Biochemist: How does a small helical protein cover a surface where greasy leucine, isoleucine and methionine side chains lie among aspartates and exposed backbone groups? That is the problem at this site on ImmR, a bacterial HTH-type transcriptional regulator.

The target sequence is: MGYIKILRALREDNDYTQKQIAEILNIGQRTYADYELGKTRIPLDSIIRLAKYYDVDMSYICGVTSKKSKFPRD

The starting 90-residue minibinder is: SSLERELEERLRRLRRALLSMSPALEDHADILADAIRSILFGDEESRPVFRKMMAHGLKLAREAGKGEEVGKLFEEIESILERAKRARAQ

Structure prediction before any mutation:
């Protein structure tokens, strides 16, 4: 899944640990680690929460564009 | 349900259309479908995500000569989502 690599890059670029992201999502660290390993599919609501957190739109998360546009509001 | 079956039919056609344009659109197509399904069941907070991804998908479809096909699918999907929204308001 290409979007998992982009989420990992966003986390690493901000120097966050998997534990810190798991806390943001209110889930266990292993649960988030399994998402990044591709062992389980990350839920849509978690993808959207991270897109909001990093303030990037879903097209960037999906790898359709290299331009970091802001997450849409309203 | 009938609306679910109608929606899944359009989502299948939409996925096929987007992937025929580029296999790189797989994640975009899958996340878009998930957002649309969520809206069907009342998640109106996903509507801005759906709209922006739809607009992006339609722009790419027009560039690939599939603008009319994809546009019609999005119109049909919007109609299904509005019918589901009205049914929930009953």
């Amino acid at each position: 899944m290409g979007y998992i690599k982009i989420l990992r890059a966003l986390r690493e670029d901000n120097d966050y640990t998997q534990k810190q992201i798991a806390e943001i999502l209110n889930i266990g660290q292993r649960t988030y680690a399994d998402y990044e390993l591709g062992k389980t599919r990350i839920p849509l609501d978690s993808i959207i929460r991270l897109a909001k957190y990093y303030d990037v739109d879903m097209s960037y998360i999906c790898g359709v564009t290299s331009k970091k546009s802001k997450f849409p509001r309203d | 349900s009938s609306l679910e079956r109608e929606l899944e039919e359009r989502l299948r056609r939409l996925r096929r259309a987007l992937l025929s344009m580029s296999p790189a659109l797989e994640d975009h197509a899958d996340i878009l479908a998930d957002a649309i399904r969520s809206i069907l069941f009342g998640d109106e907070e996903s509507r801005p995500v759906f709209r922006k991804m739809m607009a992006h998908g339609l722009k790419l479809a027009r560039e690939a000569g599939k603008g009319e096909e994809v546009g019609k699918l999005f119109e049909e999907i919007e109609s299904i989502l509005e019918r589901a929204k009205r049914a929930r308001a009953q």

Structural biologist: It has to bury the nonpolar parts without stranding the polar ones. Every structure and binding outcome here is predicted, and none is measured. At the start, the binder's helix 2 lies against target Y3, L44, C62 and V64, while its helix 3 meets target D57, M58, S59 and the C-terminal loop.

Biochemist: Does the M53→Q mutant of the binder bind more tightly or more loosely than the start?

Structural biologist: More loosely, by prediction, so the start remains the running best. Binder M53, in helix 3, rests against target M58. The mutant has no reliable modelled placement, so I can only infer that a polar amide suits that greasy neighbour poorly.

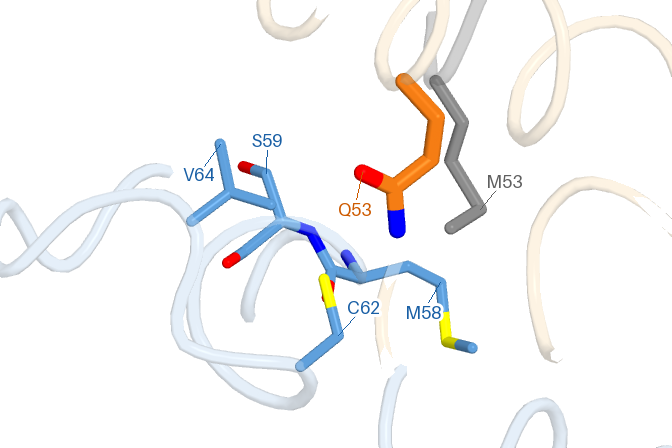
M53→Q, with the old side chain gray, the new one orange, and target M58, S59, C62 and V64 blue. Each close-up shows one of several predicted models, with close polar atoms joined by dashes; only those that persist from model to model count as bonds in the text.

Biochemist: Does D43→R with S46→N cost us anything in binding?

Structural biologist: No, it brings a large predicted gain and becomes the running best. In the binder's loop, D43 has no steady partner, whereas R43 forms a salt bridge with target D45. In helix 3, S46 grazes target I48, and N46 grazes target L44 too. Binder H28 also gains packing against target S59. Replacing a negative charge near an aspartate plausibly helps, but neither change is tested alone.

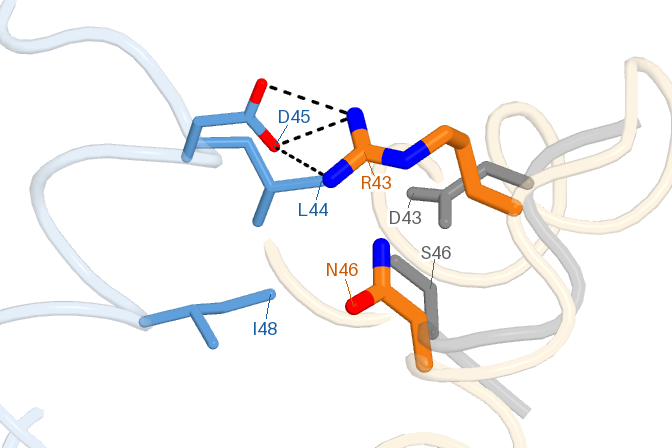
S46→N and D43→R, with target L44, D45 and I48.

Biochemist: Can the mutant with D27→M, P48→V and V49→W out-bind the running best?

Structural biologist: No, it is predicted to fall far short. In helix 2, M27 stays against target Y3 but lacks the aspartate's hydrogen bond to the target G2 backbone. In helix 3, V48 keeps proline's contact with target P72, and W49 spreads beyond target M58 and F71 to L44, I48 and P72. Binder L25, H28 and K52 each lose packing, so the bulky indole may be shifting the interface.

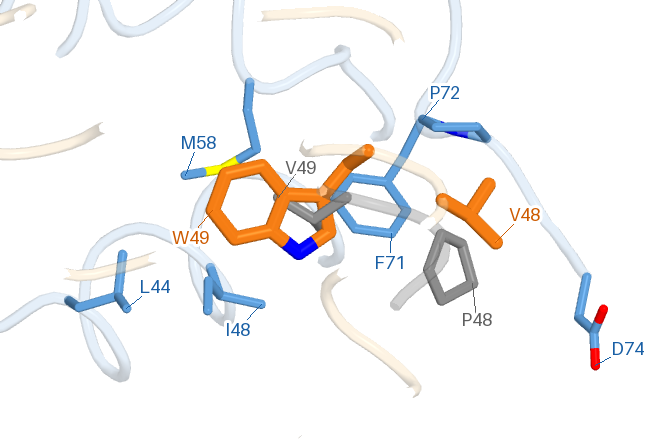
V49→W and P48→V, with target L44, I48, M58, F71, P72 and D74.

Biochemist: Tell me whether combining D27→K, D34→N and V49→A gains or loses affinity.

Structural biologist: It loses a great deal of predicted affinity. In the running best, D27 bonds to the target G2 backbone, D34 in helix 2 leans on target L44, and V49 meets target M58 and F71. Reversing a charge, removing another and shrinking a hydrophobic group could each hurt, but the mutant cannot be placed reliably enough to say.

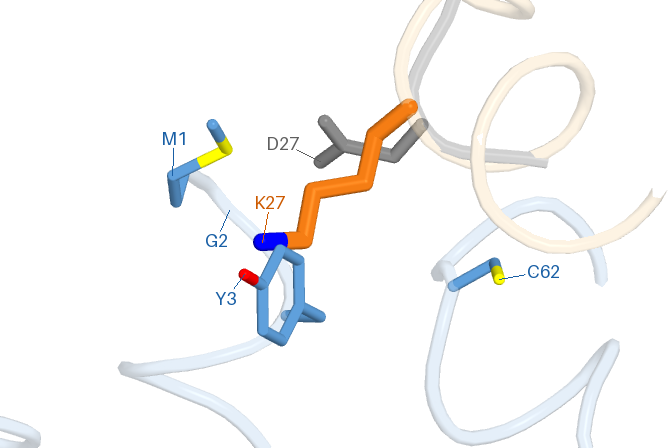
D27→K laid onto the earlier design's pose, with target M1, G2, Y3 and C62.

Biochemist: Does the mutant with I31→M and H56→Q hold on more tightly?

Structural biologist: Seemingly not; its modelled grip stays similar, and neither change is kept. In helix 2, M31 adds target I47 and M58 to isoleucine's partners, Y3 and C62. In helix 3, Q56 keeps target S59 but gives up T65, and binder V49 leaves target M58. The gains and losses may cancel.

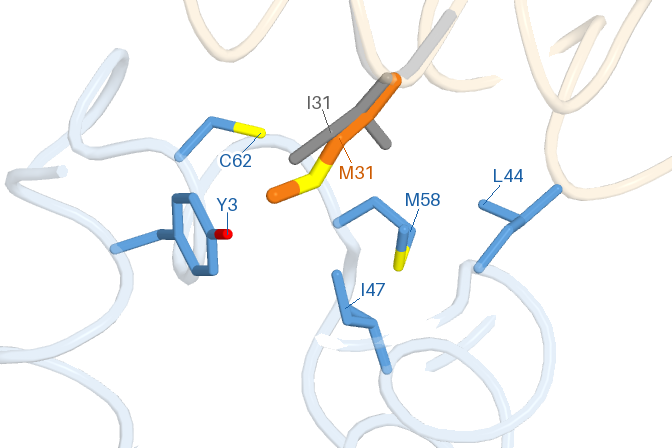
I31→M, with target Y3, L44, I47, M58 and C62.

Biochemist: Is binding tighter or looser with H28→Y, P48→W and M53→I?

Structural biologist: Much looser, as computed. In helix 2, Y28 retains histidine's contacts with target C62 and V64 but not S59. Binder W48 adds target F71, and binder I53 adds target C62. Although other contacts also appear, binder L25 leaves target V64, V49 leaves target F71, and K52 loses its bond to the target K70 backbone. The larger rings may displace their neighbours.

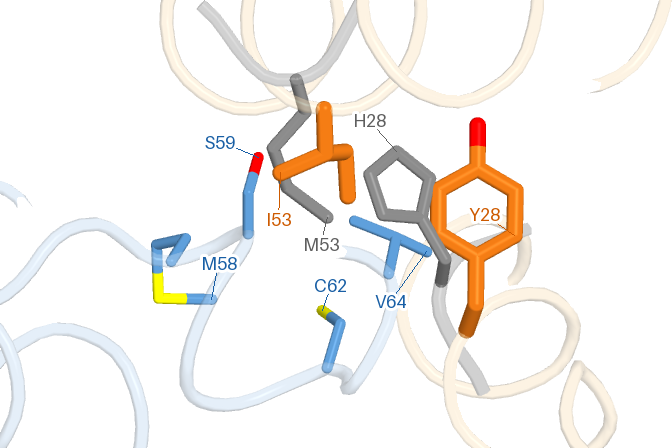
H28→Y and M53→I, with target M58, S59, C62 and V64.

Biochemist: Is there a cost to H28→T, R43→A and H56→Y together?

Structural biologist: Yes, much of the predicted binding is lost. The short T28 reaches only target C62, giving up S59 and V64, and A43 cannot pair with target D45. Binder Y56 trades target S59 for packing and a backbone hydrogen bond at V64. Any of these could contribute.

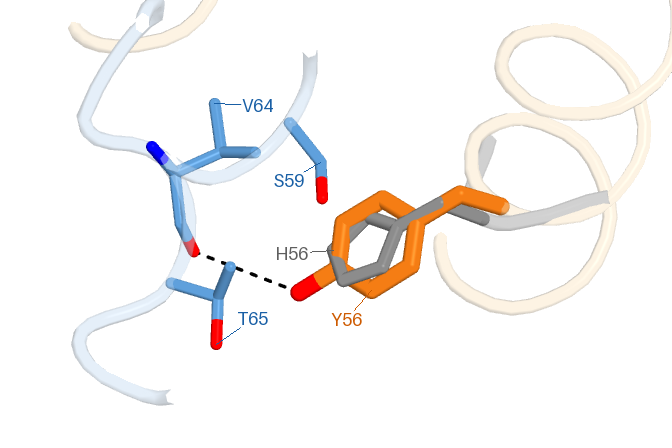
H56→Y, with target S59, V64 and T65.

Biochemist: Can D27→W alone out-bind the running best?

Structural biologist: No, the prediction puts it far behind. The indole lies against target M1 and Y3, but the hydrogen bond to the target G2 backbone disappears, and binder I31 comes off target Y3. Extra nonpolar surface seems a poor substitute for a carboxylate that can accept bonds from backbone amides.

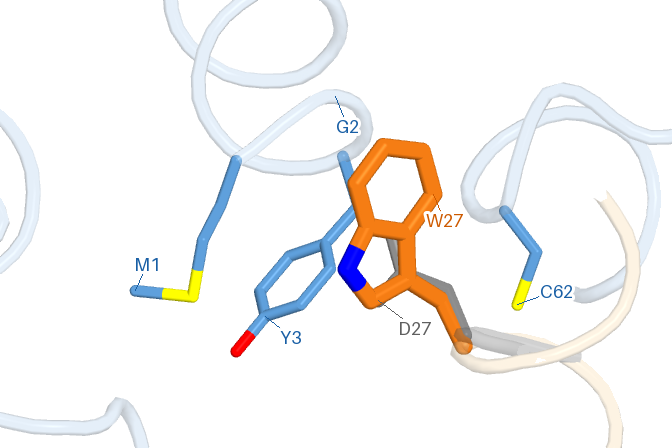
D27→W, with target M1, G2, Y3 and C62.

Biochemist: Does K52→R gain or lose affinity?

Structural biologist: Neither; computed affinity is about the same, and lysine stays. From helix 3, arginine preserves the salt bridge to target D57, the bond to the K70 backbone and the contact with P72. Either long cation appears able to do this job.

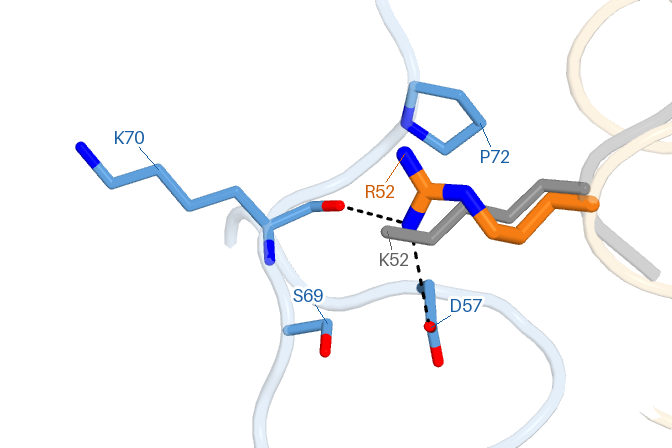
K52→R, with target D57, S69, K70 and P72.

Biochemist: Do D27→G and A35→T give a firmer hold?

Structural biologist: Seemingly not; the predicted grip loosens. G27 loses the bond to target G2 and only skims Y3 and C62, while binder H28 leaves target S59. In helix 2, T35 brushes target L44 as lightly as alanine does. I suspect the glycine, which also tends to destabilize helices, but the changes come together.

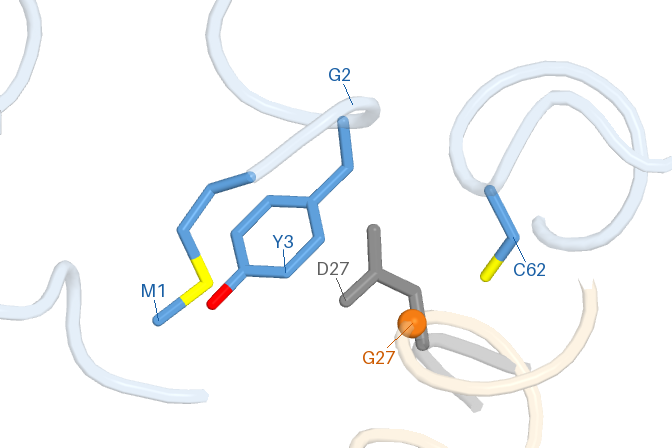
D27→G, with target M1, G2, Y3 and C62.

Biochemist: Does the K52→Y mutant bind more tightly or more loosely?

Structural biologist: Far more loosely, in the model. Tyrosine still lies against target D57 and P72, but makes neither lysine's salt bridge nor its bond to the target K70 backbone. That suggests this position needs polar bonds as well as packing.

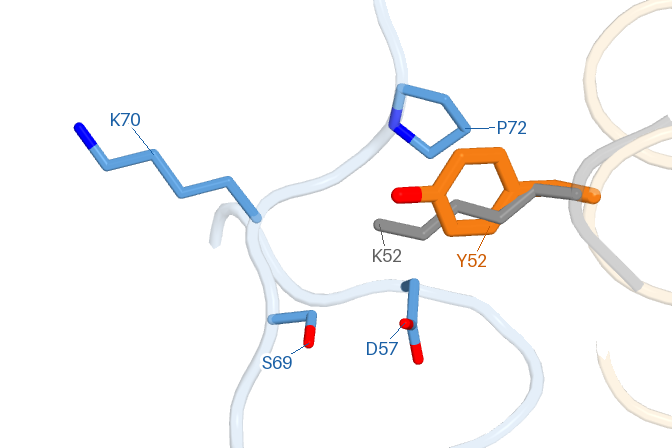
K52→Y, with target D57, S69, K70 and P72.

Biochemist: Does A35→V cost any binding?

Structural biologist: No, it gains predicted binding and becomes the running best. Alanine hardly reaches target L44, whereas valine settles against it, and binder H56 adds contact with target V64. The extra methyl groups probably fill a small gap beside the leucine.

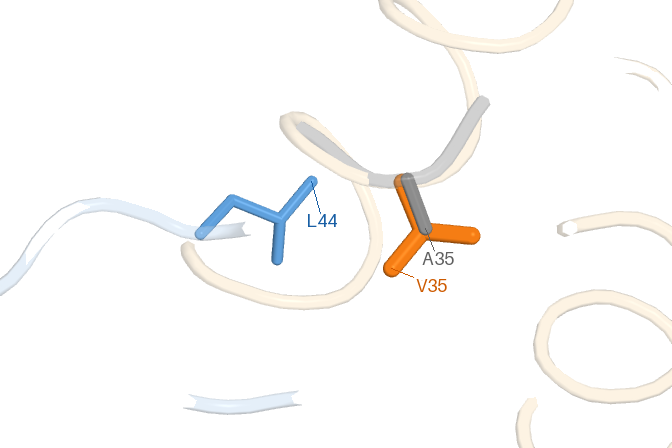
A35→V, with target L44.

Biochemist: Can D27→N beat that running best?

Structural biologist: No, it is expected to fall short. Here D27 bonds to the backbone of both target G2 and Y3; asparagine stays against Y3 but makes neither bond. Binder H56 gains a hydrogen bond to target S59, apparently without compensating. Since aspartate and asparagine are so alike in shape, the charge probably matters.

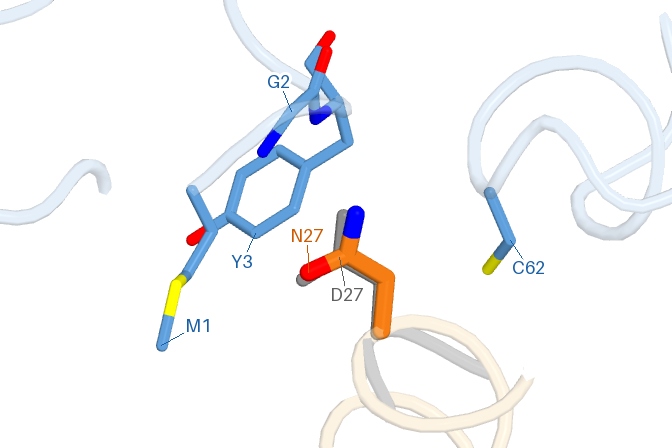
D27→N, with target M1, G2, Y3 and C62.

Biochemist: Tell me whether affinity rises or falls with N46→Y, K52→E and H56→N.

Structural biologist: Predicted affinity rises, and all three changes enter the running best. Where N46 only grazes target I48, Y46 rests on it and hydrogen-bonds to target D45. Binder E52 gives up lysine's bonds and puts a like charge near target D57, yet bonds to the backbone of target M58 and S59 and to the S59 side chain. Binder N56 also bonds to target S59, releasing V64 and T65, and binder D34 leaves target L44. The new hydrogen bonds may outweigh the repulsion, though no single change can take the credit.

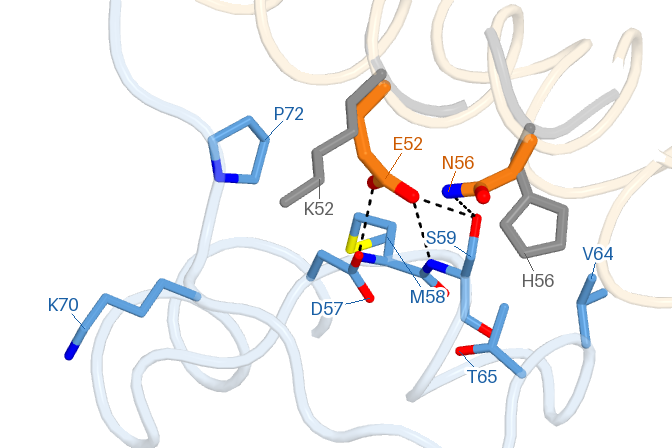
K52→E and H56→N, with target D57, M58, S59, V64, T65, K70 and P72.

Biochemist: Does the mutant with S38→W and N56→Y hold on more tightly?

Structural biologist: Seemingly not; its computed grip weakens. In helix 2, S38 scarcely meets target L44, while W38 covers L44 and D45. Binder Y56 reaches target V64 and T65, exchanging the S59 hydrogen bond for one to the V64 backbone. Binder I31 and D34 gain packing, but V35 loses target L44 and D27 loses its bond to target Y3. The rings may disturb better-placed contacts.

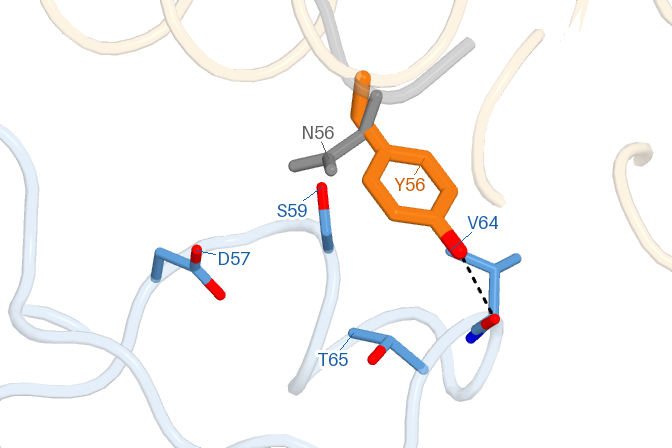
N56→Y, with target D57, S59, V64 and T65.

Biochemist: Is R43→M tighter or looser than the running best?

Structural biologist: Neither; it is predicted to bind about as well, so arginine stays. The salt bridge to target D45 goes, while binder Y46 gains target L44 and binder R51 pairs with target D74. Those contacts may make up the difference.

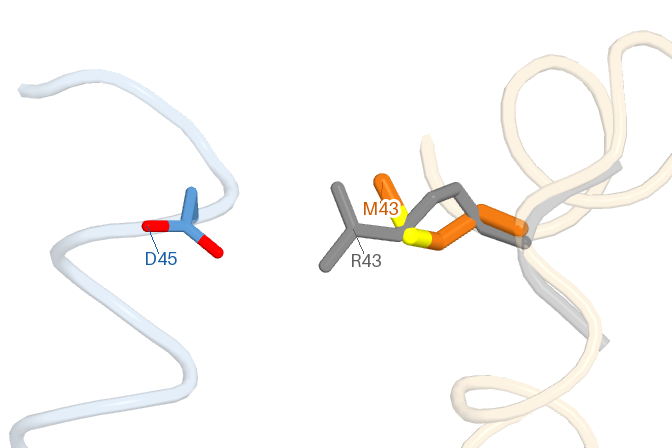
R43→M, with target D45.

Biochemist: Do D34→E, V35→T and N56→H cost us anything?

Structural biologist: No cost; modelled binding holds, though none is carried forward. E34 keeps the salt bridge that D34 makes with target R41 and also reaches target L44, which T35 only brushes. H56 trades the hydrogen bond to target S59 for contact with T65. Binder Y46 again gains target L44, and R51 pairs with target D74, so the exchanges seem to balance.

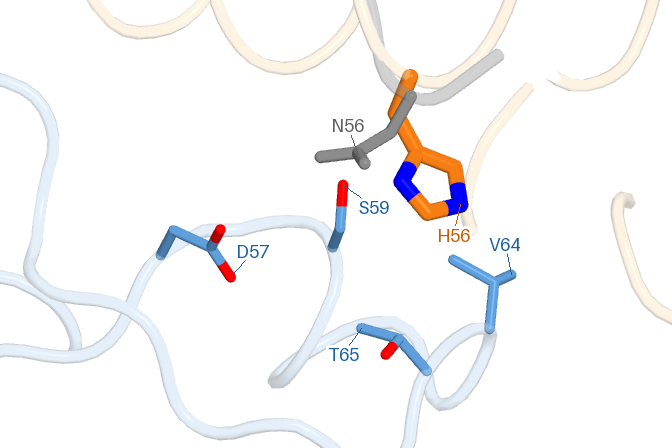
N56→H, with target D57, S59, V64 and T65.

Biochemist: Can R43→H out-bind the running best?

Structural biologist: No, the prediction is a tie, and arginine stays. Histidine finds no lasting partner, while binder D27 gains target C62 and Y46 gains target L44. The bridge to target D45 again looks dispensable in this background, perhaps because binder Y46 also engages that aspartate.

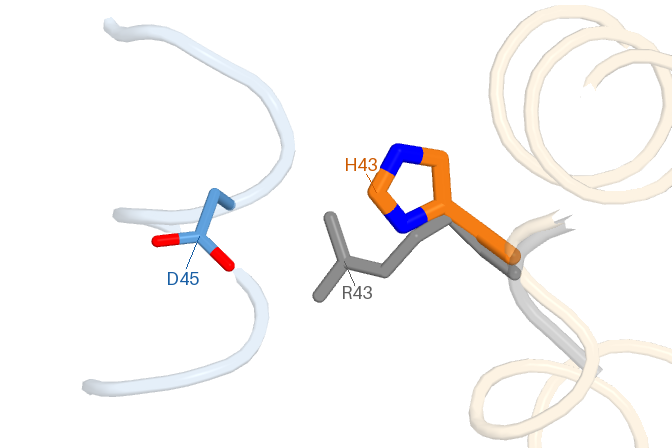
R43→H, with target D45.

Biochemist: Which design is best overall?

Structural biologist: The one carrying A35→V, D43→R, S46→Y, K52→E and H56→N, which is predicted to bind far better than the start, with a confidently modelled interface.

Its sequence is: SSLERELEERLRRLRRALLSMSPALEDHADILADVIRSILFGREEYRPVFREMMANGLKLAREAGKGEEVGKLFEEIESILERAKRARAQ

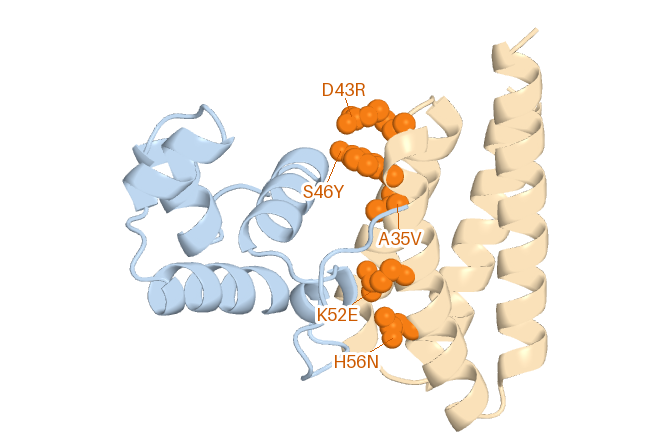
The whole final complex, with the target pale blue, the binder pale orange and side chains that differ from the start as orange spheres.

Biochemist: So what does this target want from a binder?

Structural biologist: The predictions favor moderately sized hydrophobic groups: binder L25 on target V64, I31 on target Y3 and C62, V35 on target L44, V49 on target M58 and F71, and M53 on target M58. Binder H28 completes the cover over target C62 and V64.

Around these, they favor well-placed polar bonds. Aspartate at binder position 27 engages the target's N-terminal backbone, and every mutant replacing it fares worse. Binder position 52 suits either a cation paired with target D57 or, alongside Y46 and N56, a glutamate bonded to target M58 and S59. In that combination, Y46 bonds to target D45 and N56 to target S59, and binder position 43 tolerates methionine or histidine.

The predictions argue against glutamine at binder position 53 and tyrosine at 52. Larger aromatic rings at binder positions 28, 38, 48, 49 and 56 also deserve caution, although each appears only alongside other changes.